Client: My target is a bacterial mRNA interferase. The site mixes greasy leucines and prolines with charged arginines, so a binder has to cover hydrocarbon while accommodating charges that prefer water. How does a nanobody manage both?

The target sequence is: MVTRGDIYLADLSPVRGHEQGGLRPVLVIQNDVGNEHSSTTIVAAITSRTKRRMPVHVTVSAEESGLPRDSIILLEQIRTIDKERLVKKLGRLAKERMEEVNRALQRSLDLP

The starting nanobody is: EVQLVESGGGLVQAGGSLRLSCVASGITLGDNQLAWYRQPPGNERDWVATIFGTETYYADSVKGRFTVSRDNAKNTLYLQMNSLEPEDTATYYCWDEDSEIWGQGTLVTVSS

Predicted complex (target, then binder):
Amino acid sequence: MVTRGDIYLADLSPVRGHEQGGLRPVLVIQNDVGNEHSSTTIVAAITSRTKRRMPVHVTVSAEESGLPRDSIILLEQIRTIDKERLVKKLGRLAKERMEEVNRALQRSLDLP
Amino acid sequence: EVQLVESGGGLVQAGGSLRLSCVASGITLGDNQLAWYRQPPGNERDWVATIFGTETYYADSVKGRFTVSRDNAKNTLYLQMNSLEPEDTATYYCWDEDSEIWGQGTLVTVSS
């Protein structure tokens, strides 16, 4: 069962040109009614690369996320993917971190 | 002059084995994601195998037949390919997430 707040490795192949690799960590942000009843889910990209900090970014520790290193969730980089692209669950965010994610999404999407 | 160089490709009969190497120069291979991809003739580049942190992951089509590994002393990523099938024919590329660099590829041809 794919659940909001889960961190997965997702296969975003095929890879075009010199893009980053197709297997990437993502955060599930779709609501769980959608996750239960749809073949697709909505995810936000996760990167370990150093970035200028923005209000739409949420940092997450390696320990909490199950990623090899501390990383940044990019709530401005969201997309719908087929659940078949989900390869492996790596972890799940705590409620407190998901509250930060919710605030970043509100800012990214200009929601009240 | 940072680069990744793949080697070990060639012509092999179905059921055979090959070991691919990817040697990094000008950088140290990262400790986040190191991956192998392949591009079959006339097709796009697909994910094959990854070392992510301390874990390894494989595409379903190669699971049980291929093994990815690294040797940090030699700054090298490997792909051991066993029980090769004609469908494994492709140019194989290594990829290092930390540097975002691709190798130039090594051709594997599996004859029936």

Consultant: We can examine that mutant by mutant, comparing each with the parent sequence, meaning the best design so far. All structures and binding effects here are computed predictions, not laboratory measurements. Numbering runs sequentially along each chain and follows no antibody scheme.

Client: In the binder's CDR1, Asn32 hydrogen-bonds to target Ser48 and rests against Arg69. What does Asn32 to Asp do to the strength of the complex?

Consultant: It is predicted to weaken it, and no reliable binding geometry emerges. An acid near an arginine sounds attractive, but a second negative charge beside binder Asp31 may unsettle the loop.

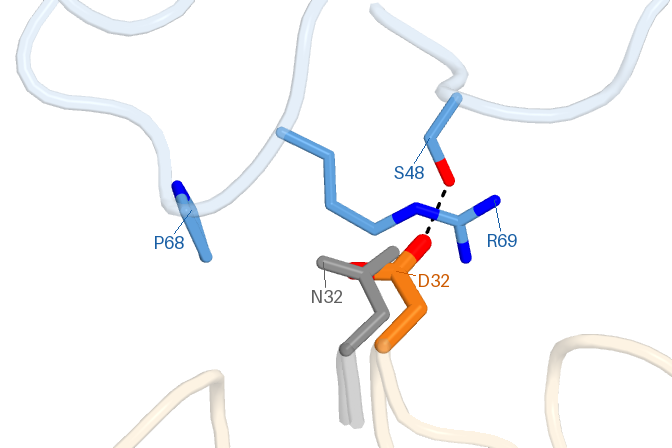
Asn32 to Asp is shown with the old side chain gray, the new one orange, and target Ser48, Pro68 and Arg69 blue. Dashes in these pictures mark polar contacts in a single prediction; only those that persist from model to model count as bonds in the text.

Client: Binder Asp31 forms a salt bridge with target Arg69. Does Asp31 to Leu weaken or strengthen the association?

Consultant: It weakens it greatly in the prediction, leaving the binder's placement uncertain. Leucine cannot pair with a charge, so the lost bridge is the likely cause.

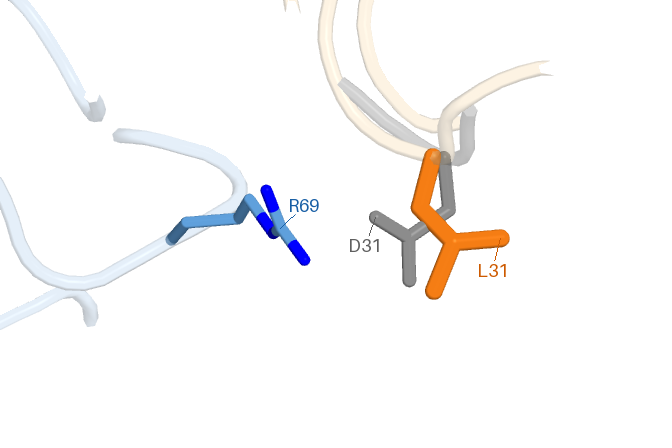
Asp31 to Leu is shown beside target Arg69.

Client: In CDR3, Glu100 hydrogen-bonds to target Gln20 and lies against Arg49 in a salt bridge. Can I order Glu100 to Gln with Asp31 to Leu without worrying about losing binding?

Consultant: No, predicted binding drops sharply, with no dependable pose. Two acids disappear, but Asp31 to Leu is already damaging alone, so the glutamine's share is unknown.

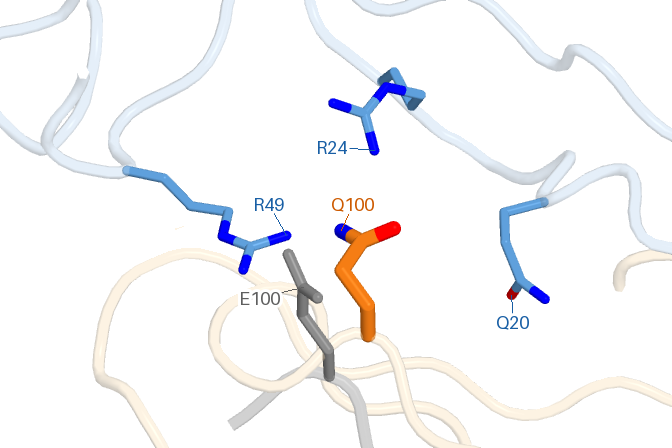
Glu100 to Gln is shown with target Gln20, Arg24 and Arg49.

Client: Phe52 in CDR2 touches target Leu9, Leu67, Pro68 and Leu90. Is Phe52 to Leu harmful or helpful?

Consultant: Helpful, according to the prediction, and this mutant becomes the parent sequence. Leu52 keeps only target Leu9 and Pro68, while binder Glu44 gains contact with target Arg16. A smaller, flexible hydrophobic side chain may let the binder settle more comfortably, even though it touches fewer residues.

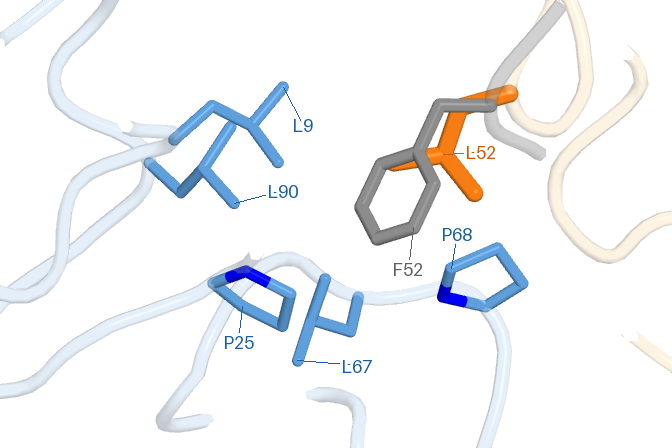
Phe52 to Leu is shown with target Leu9, Pro25, Leu67, Pro68 and Leu90.

Client: With Leu52 in place, binder Asp31 still pairs with target Arg69. What does Asp31 to Leu do to the complex now?

Consultant: Again it greatly weakens the modelled complex, and the pose is unreliable. The CDR2 edit apparently does not relieve the need for that charge pair.

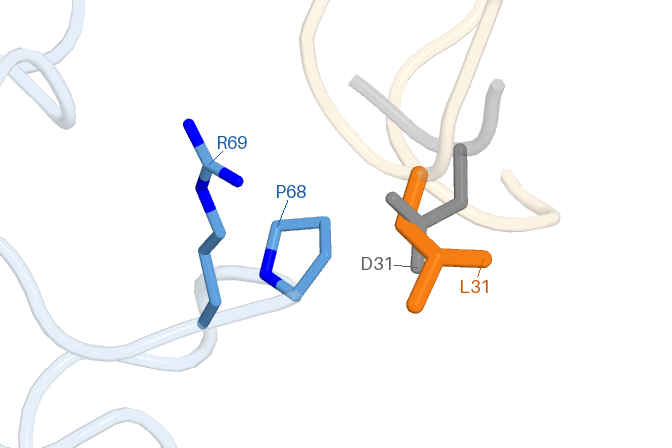
Asp31 to Leu is shown with target Pro68 and Arg69.

Client: Asp98 in CDR3 shares target Arg69 with binder Asp31, and its backbone hydrogen-bonds to target Arg49. Does Asp31 to Glu with Asp98 to Trp weaken or strengthen the association?

Consultant: It is expected to weaken it severely. No trustworthy pose results. One acid lengthens and the other gives way to a bulky ring, so both bridges may suffer, though neither edit is isolated.

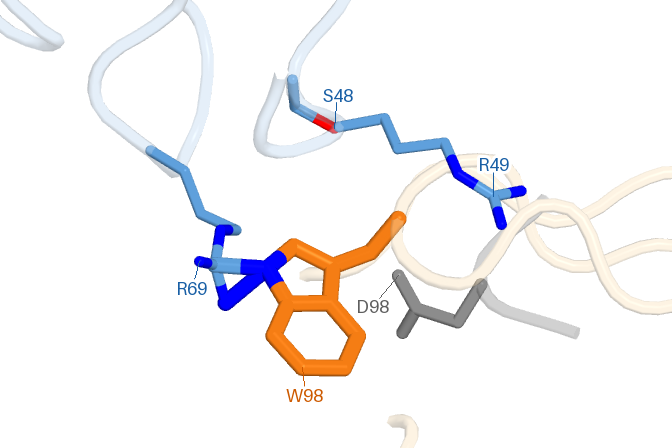
Asp98 to Trp is shown with target Ser48, Arg49 and Arg69.

Client: Binder Asn32 now has just its hydrogen bond to target Ser48. Can I safely order Asn32 to Ser?

Consultant: No, binding is predicted to drop. Serine keeps that bond and adds another to target Arg69, so the contacts do not explain the loss.

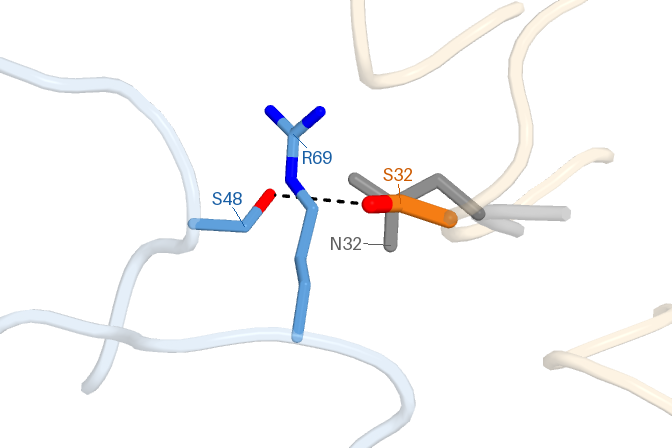
Asn32 to Ser is shown with target Ser48 and Arg69.

Client: Glu97 in CDR3 only grazes target Arg24, Ser48 and Arg49, while binder Asp31 holds target Arg69. Is Asp31 to Asn with Glu97 to Thr harmful or helpful?

Consultant: Very harmful, the prediction suggests, with no settled pose. Asparagine keeps aspartate's shape without its charge, which hints that charge matters, but losing Glu97 near two arginines could also contribute.

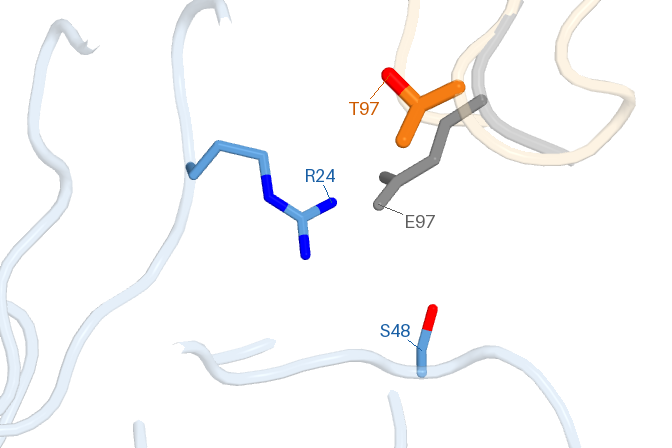
Glu97 to Thr is laid onto the parent's pose, with target Arg24 and Ser48.

Client: Gly53 in CDR2 just brushes target Pro68. What does Gly53 to Asp do to the strength of the complex?

Consultant: It weakens it, as modelled. Aspartate also only brushes that proline, so it may bring a charge near hydrocarbon without gaining a partner.

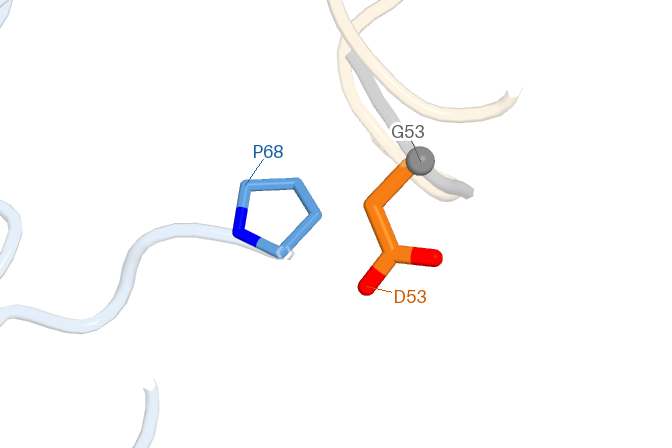
Gly53 to Asp is shown beside target Pro68.

Client: Tyr57 in CDR2 lies against target Leu9 and Lys88. Does Tyr57 to Phe weaken or strengthen the association?

Consultant: It weakens the predicted association. Phenylalanine keeps both contacts and adds target Leu23, and binder Glu55 gains a salt bridge to target Lys88. The hydroxyl seems useful, but these contacts do not reveal why.

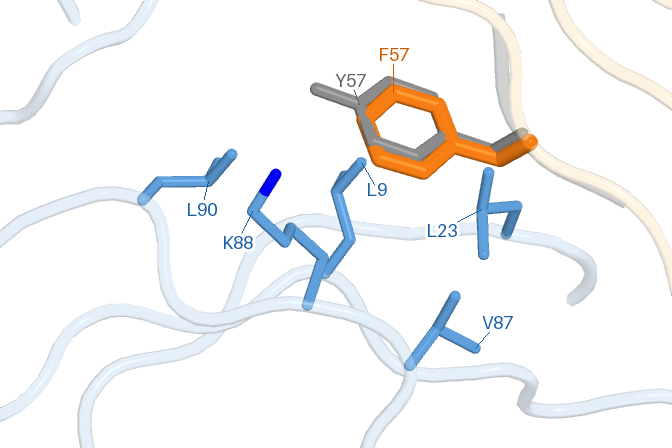
Tyr57 to Phe is shown with target Leu9, Leu23, Val87, Lys88 and Leu90.

Client: Thr50 in CDR2 sits on target Leu23, while Ser99 in CDR3 has no lasting target contact. Can I order Thr50 to Ile with Ser99 to Thr without losing binding?

Consultant: No, computed binding falls steeply, and the pose is uncertain. Isoleucine may crowd the space beside the leucine, although an effect of Thr99 on its loop cannot be excluded.

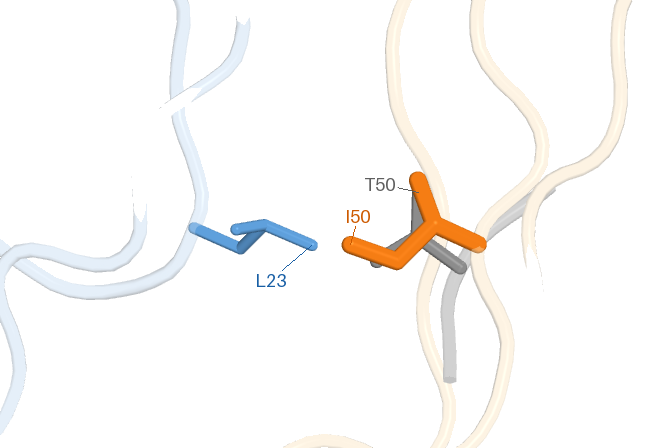
Thr50 to Ile is shown beside target Leu23.

Client: At that same contact with target Leu23, is Thr50 to Phe alone harmful or helpful?

Consultant: Harmful, by the prediction. The ring reaches target Leu9 as well as Leu23, and binder Gln33, Trp47 and Leu52 gain interactions. However, Gln33 loses its hydrogen bond to the target Leu23 backbone, and binder Tyr37 and Glu44 lose contact with target Val15 and Arg16, respectively. The added bulk seems to disturb the surrounding fit.

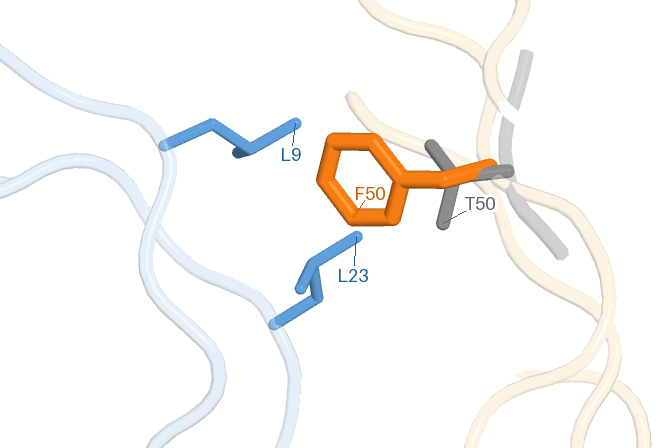
Thr50 to Phe is shown with target Leu9 and Leu23.

Client: Binder Leu52 touches target Leu9 and Pro68, and binder Tyr57 touches target Leu9 and Lys88. What does Leu52 to Ile with Tyr57 to Phe do to the complex?

Consultant: It weakens it greatly in the prediction, leaving no credible pose. Tyr57 to Phe alone costs less, so isoleucine's branching near the backbone probably adds a penalty, at least in this pairing.

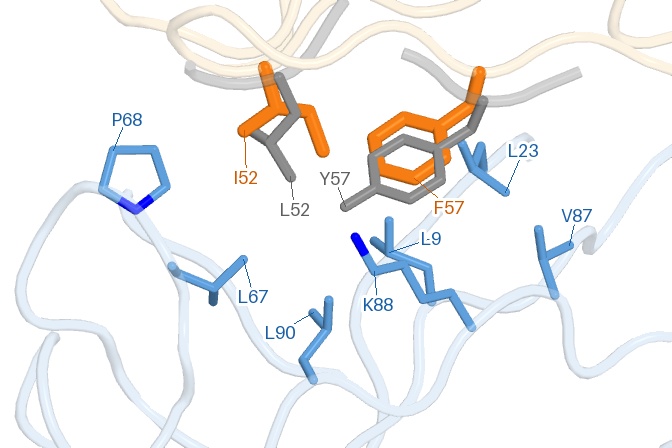
Leu52 to Ile and Tyr57 to Phe are shown with target Leu9, Leu23, Leu67, Pro68, Val87, Lys88 and Leu90.

Client: Take binder Asp31, on target Arg69, and binder Thr50, on target Leu23. Does Asp31 to Ser with Thr50 to Glu weaken or strengthen the association?

Consultant: It is predicted to weaken it severely, with the placement unresolved. Removing a salt bridge or pressing a charge against leucine could each be responsible.

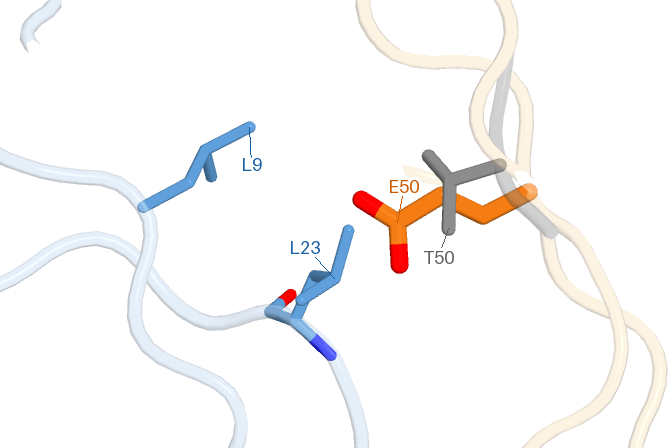
Thr50 to Glu is shown with target Leu9 and Leu23.

Client: Thr50 to Asn keeps the residue facing target Leu23 neutral and fairly small. Can I order it without worry?

Consultant: No, expected binding drops sharply, and no pose is convincing. The amide lacks threonine's methyl group, which may be what fits against the leucine. Together with the larger replacements, this suggests that both shape and polarity matter here.

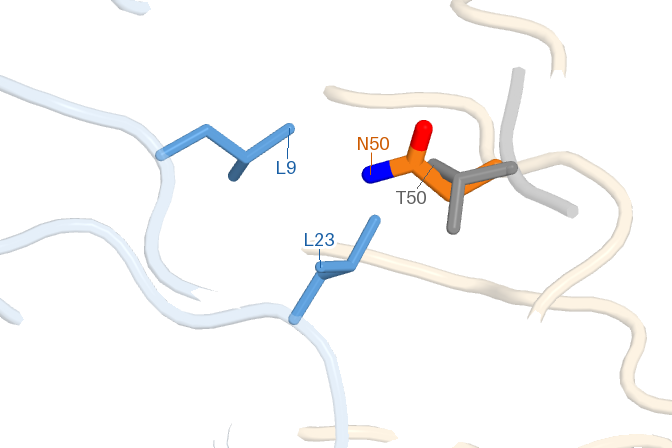
Thr50 to Asn is shown with target Leu9 and Leu23.

Client: Binder Asn32 bonds to target Ser48, and binder Glu100 pairs with target Arg49. Is Asn32 to Gly with Glu100 to Lys harmful or helpful?

Consultant: Very harmful, as computed, and the geometry is unreliable. Lysine would face an arginine of like charge, and glycine may loosen CDR1, but their effects cannot be separated.

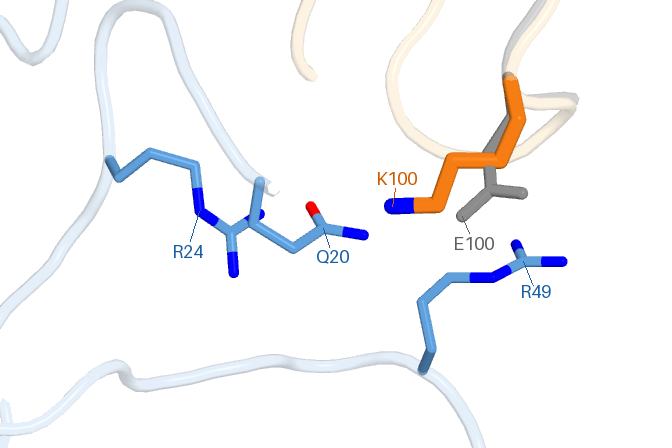
Glu100 to Lys is laid onto the parent's pose, with target Gln20, Arg24 and Arg49.

Client: Consider binder Asn32, bonded to target Ser48, and binder Gly53, grazing target Pro68. What does Asn32 to Trp with Gly53 to Arg do to the strength of the complex?

Consultant: It is predicted to strengthen it greatly, and both edits join Leu52 in the parent sequence. The binder shifts, with Trp32 lying against target Pro68 and Arg53 making no persistent contact. Binder Gln33 gains packing against target Gly22 and Leu23, while binder Tyr37 gains target Gly21 but loses its hydrogen bond to the Leu23 backbone. Binder Leu52 leaves target Pro68, and binder Tyr57 leaves target Leu9.

Aromatic faces suit proline rings, which could explain the gain, but neither edit appears alone, so the credit belongs to the pair.

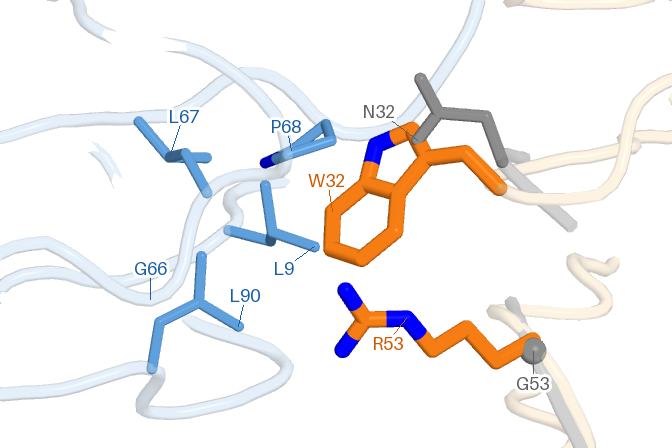
Asn32 to Trp and Gly53 to Arg are shown with the old binder laid onto the new pose, beside target Leu9, Gly66, Leu67, Pro68 and Leu90.

Client: Gln33 in CDR1 touches target Gly22 and Leu23 and hydrogen-bonds to the latter's backbone. Binder Tyr57 now rests on target Val87 and Lys88. Does Gln33 to Met with Tyr57 to Phe weaken or strengthen the association?

Consultant: It greatly weakens the modelled association. The pose moves, putting Met33 on target Pro25 and Phe57 on target Leu9, Leu23 and Lys88. Binder Asp31 regains its bridge to target Arg69 and binder Trp32 adds contacts, but framework Tyr37 and Arg45 lose hydrogen bonds to the target backbone, and framework Trp47 leaves target Val87. Methionine cannot replace glutamine's hydrogen bond, which may anchor the pose, though Tyr57 to Phe may share the blame.

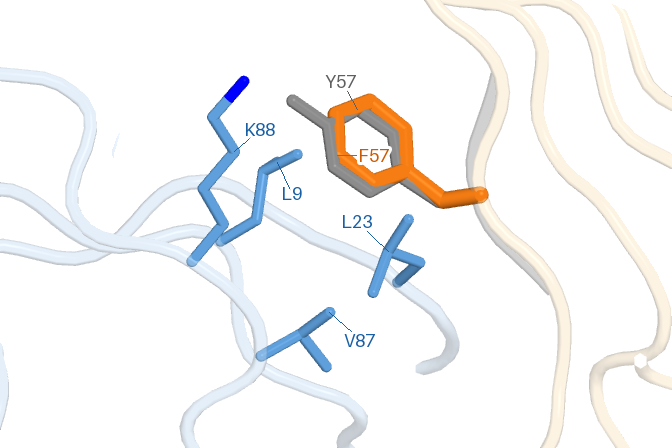
Tyr57 to Phe is shown with the old binder laid onto the new pose, beside target Leu9, Leu23, Val87 and Lys88.

Client: Which design comes out best overall?

Consultant: The one carrying Phe52 to Leu, Asn32 to Trp and Gly53 to Arg. It is predicted to bind far better than the start, with a confidently modelled interface.

Its sequence is: EVQLVESGGGLVQAGGSLRLSCVASGITLGDWQLAWYRQPPGNERDWVATILRTETYYADSVKGRFTVSRDNAKNTLYLQMNSLEPEDTATYYCWDEDSEIWGQGTLVTVSS

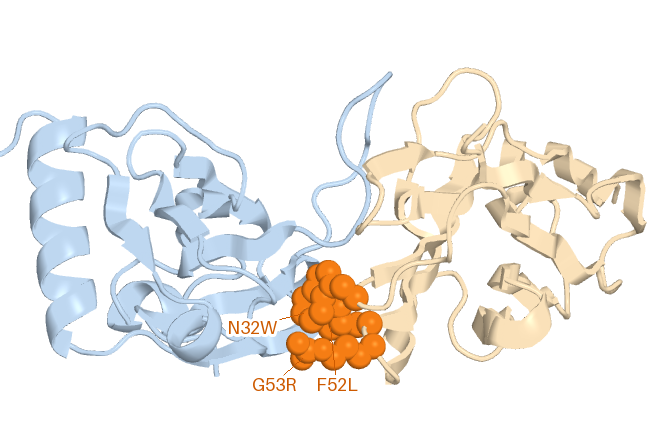
The final complex shows the target in pale blue, the binder in pale orange, and side chains differing from the start as orange spheres.

Client: What does this target want from a binder, then?

Consultant: The predictions favor a broad grip on the target loop from Ser13 to Leu23. Binder Tyr37, Trp47, Trp95 and Trp102 supply aromatic surfaces and, with Gln33 and Arg45, hydrogen bonds, mostly to the target's backbone. Much of that grip comes from the framework, whose role is inferred from contacts alone. Around it, binder Glu44, Glu55, Glu97 and Glu100 pair with target Arg16, Lys88, Arg24 and Arg49, respectively.

At the hydrophobic contacts, the predictions favor compact threonine at binder position 50 against target Leu23, leucine at 52 against target Leu9, and tyrosine at 57 against target Val87 and Lys88. They also favor tryptophan at 32 on target Pro68, accompanied by arginine at 53.

They disfavor bulk or an amide at binder position 50, aspartate at 32 or 53, and mutants that strip acids facing the target's arginines. Asp31 is best kept, since every mutant replacing it fares far worse, although its bridge is absent from the final pose. Extra contacts alone are a poor guide, because several mutants gain them while losing predicted binding.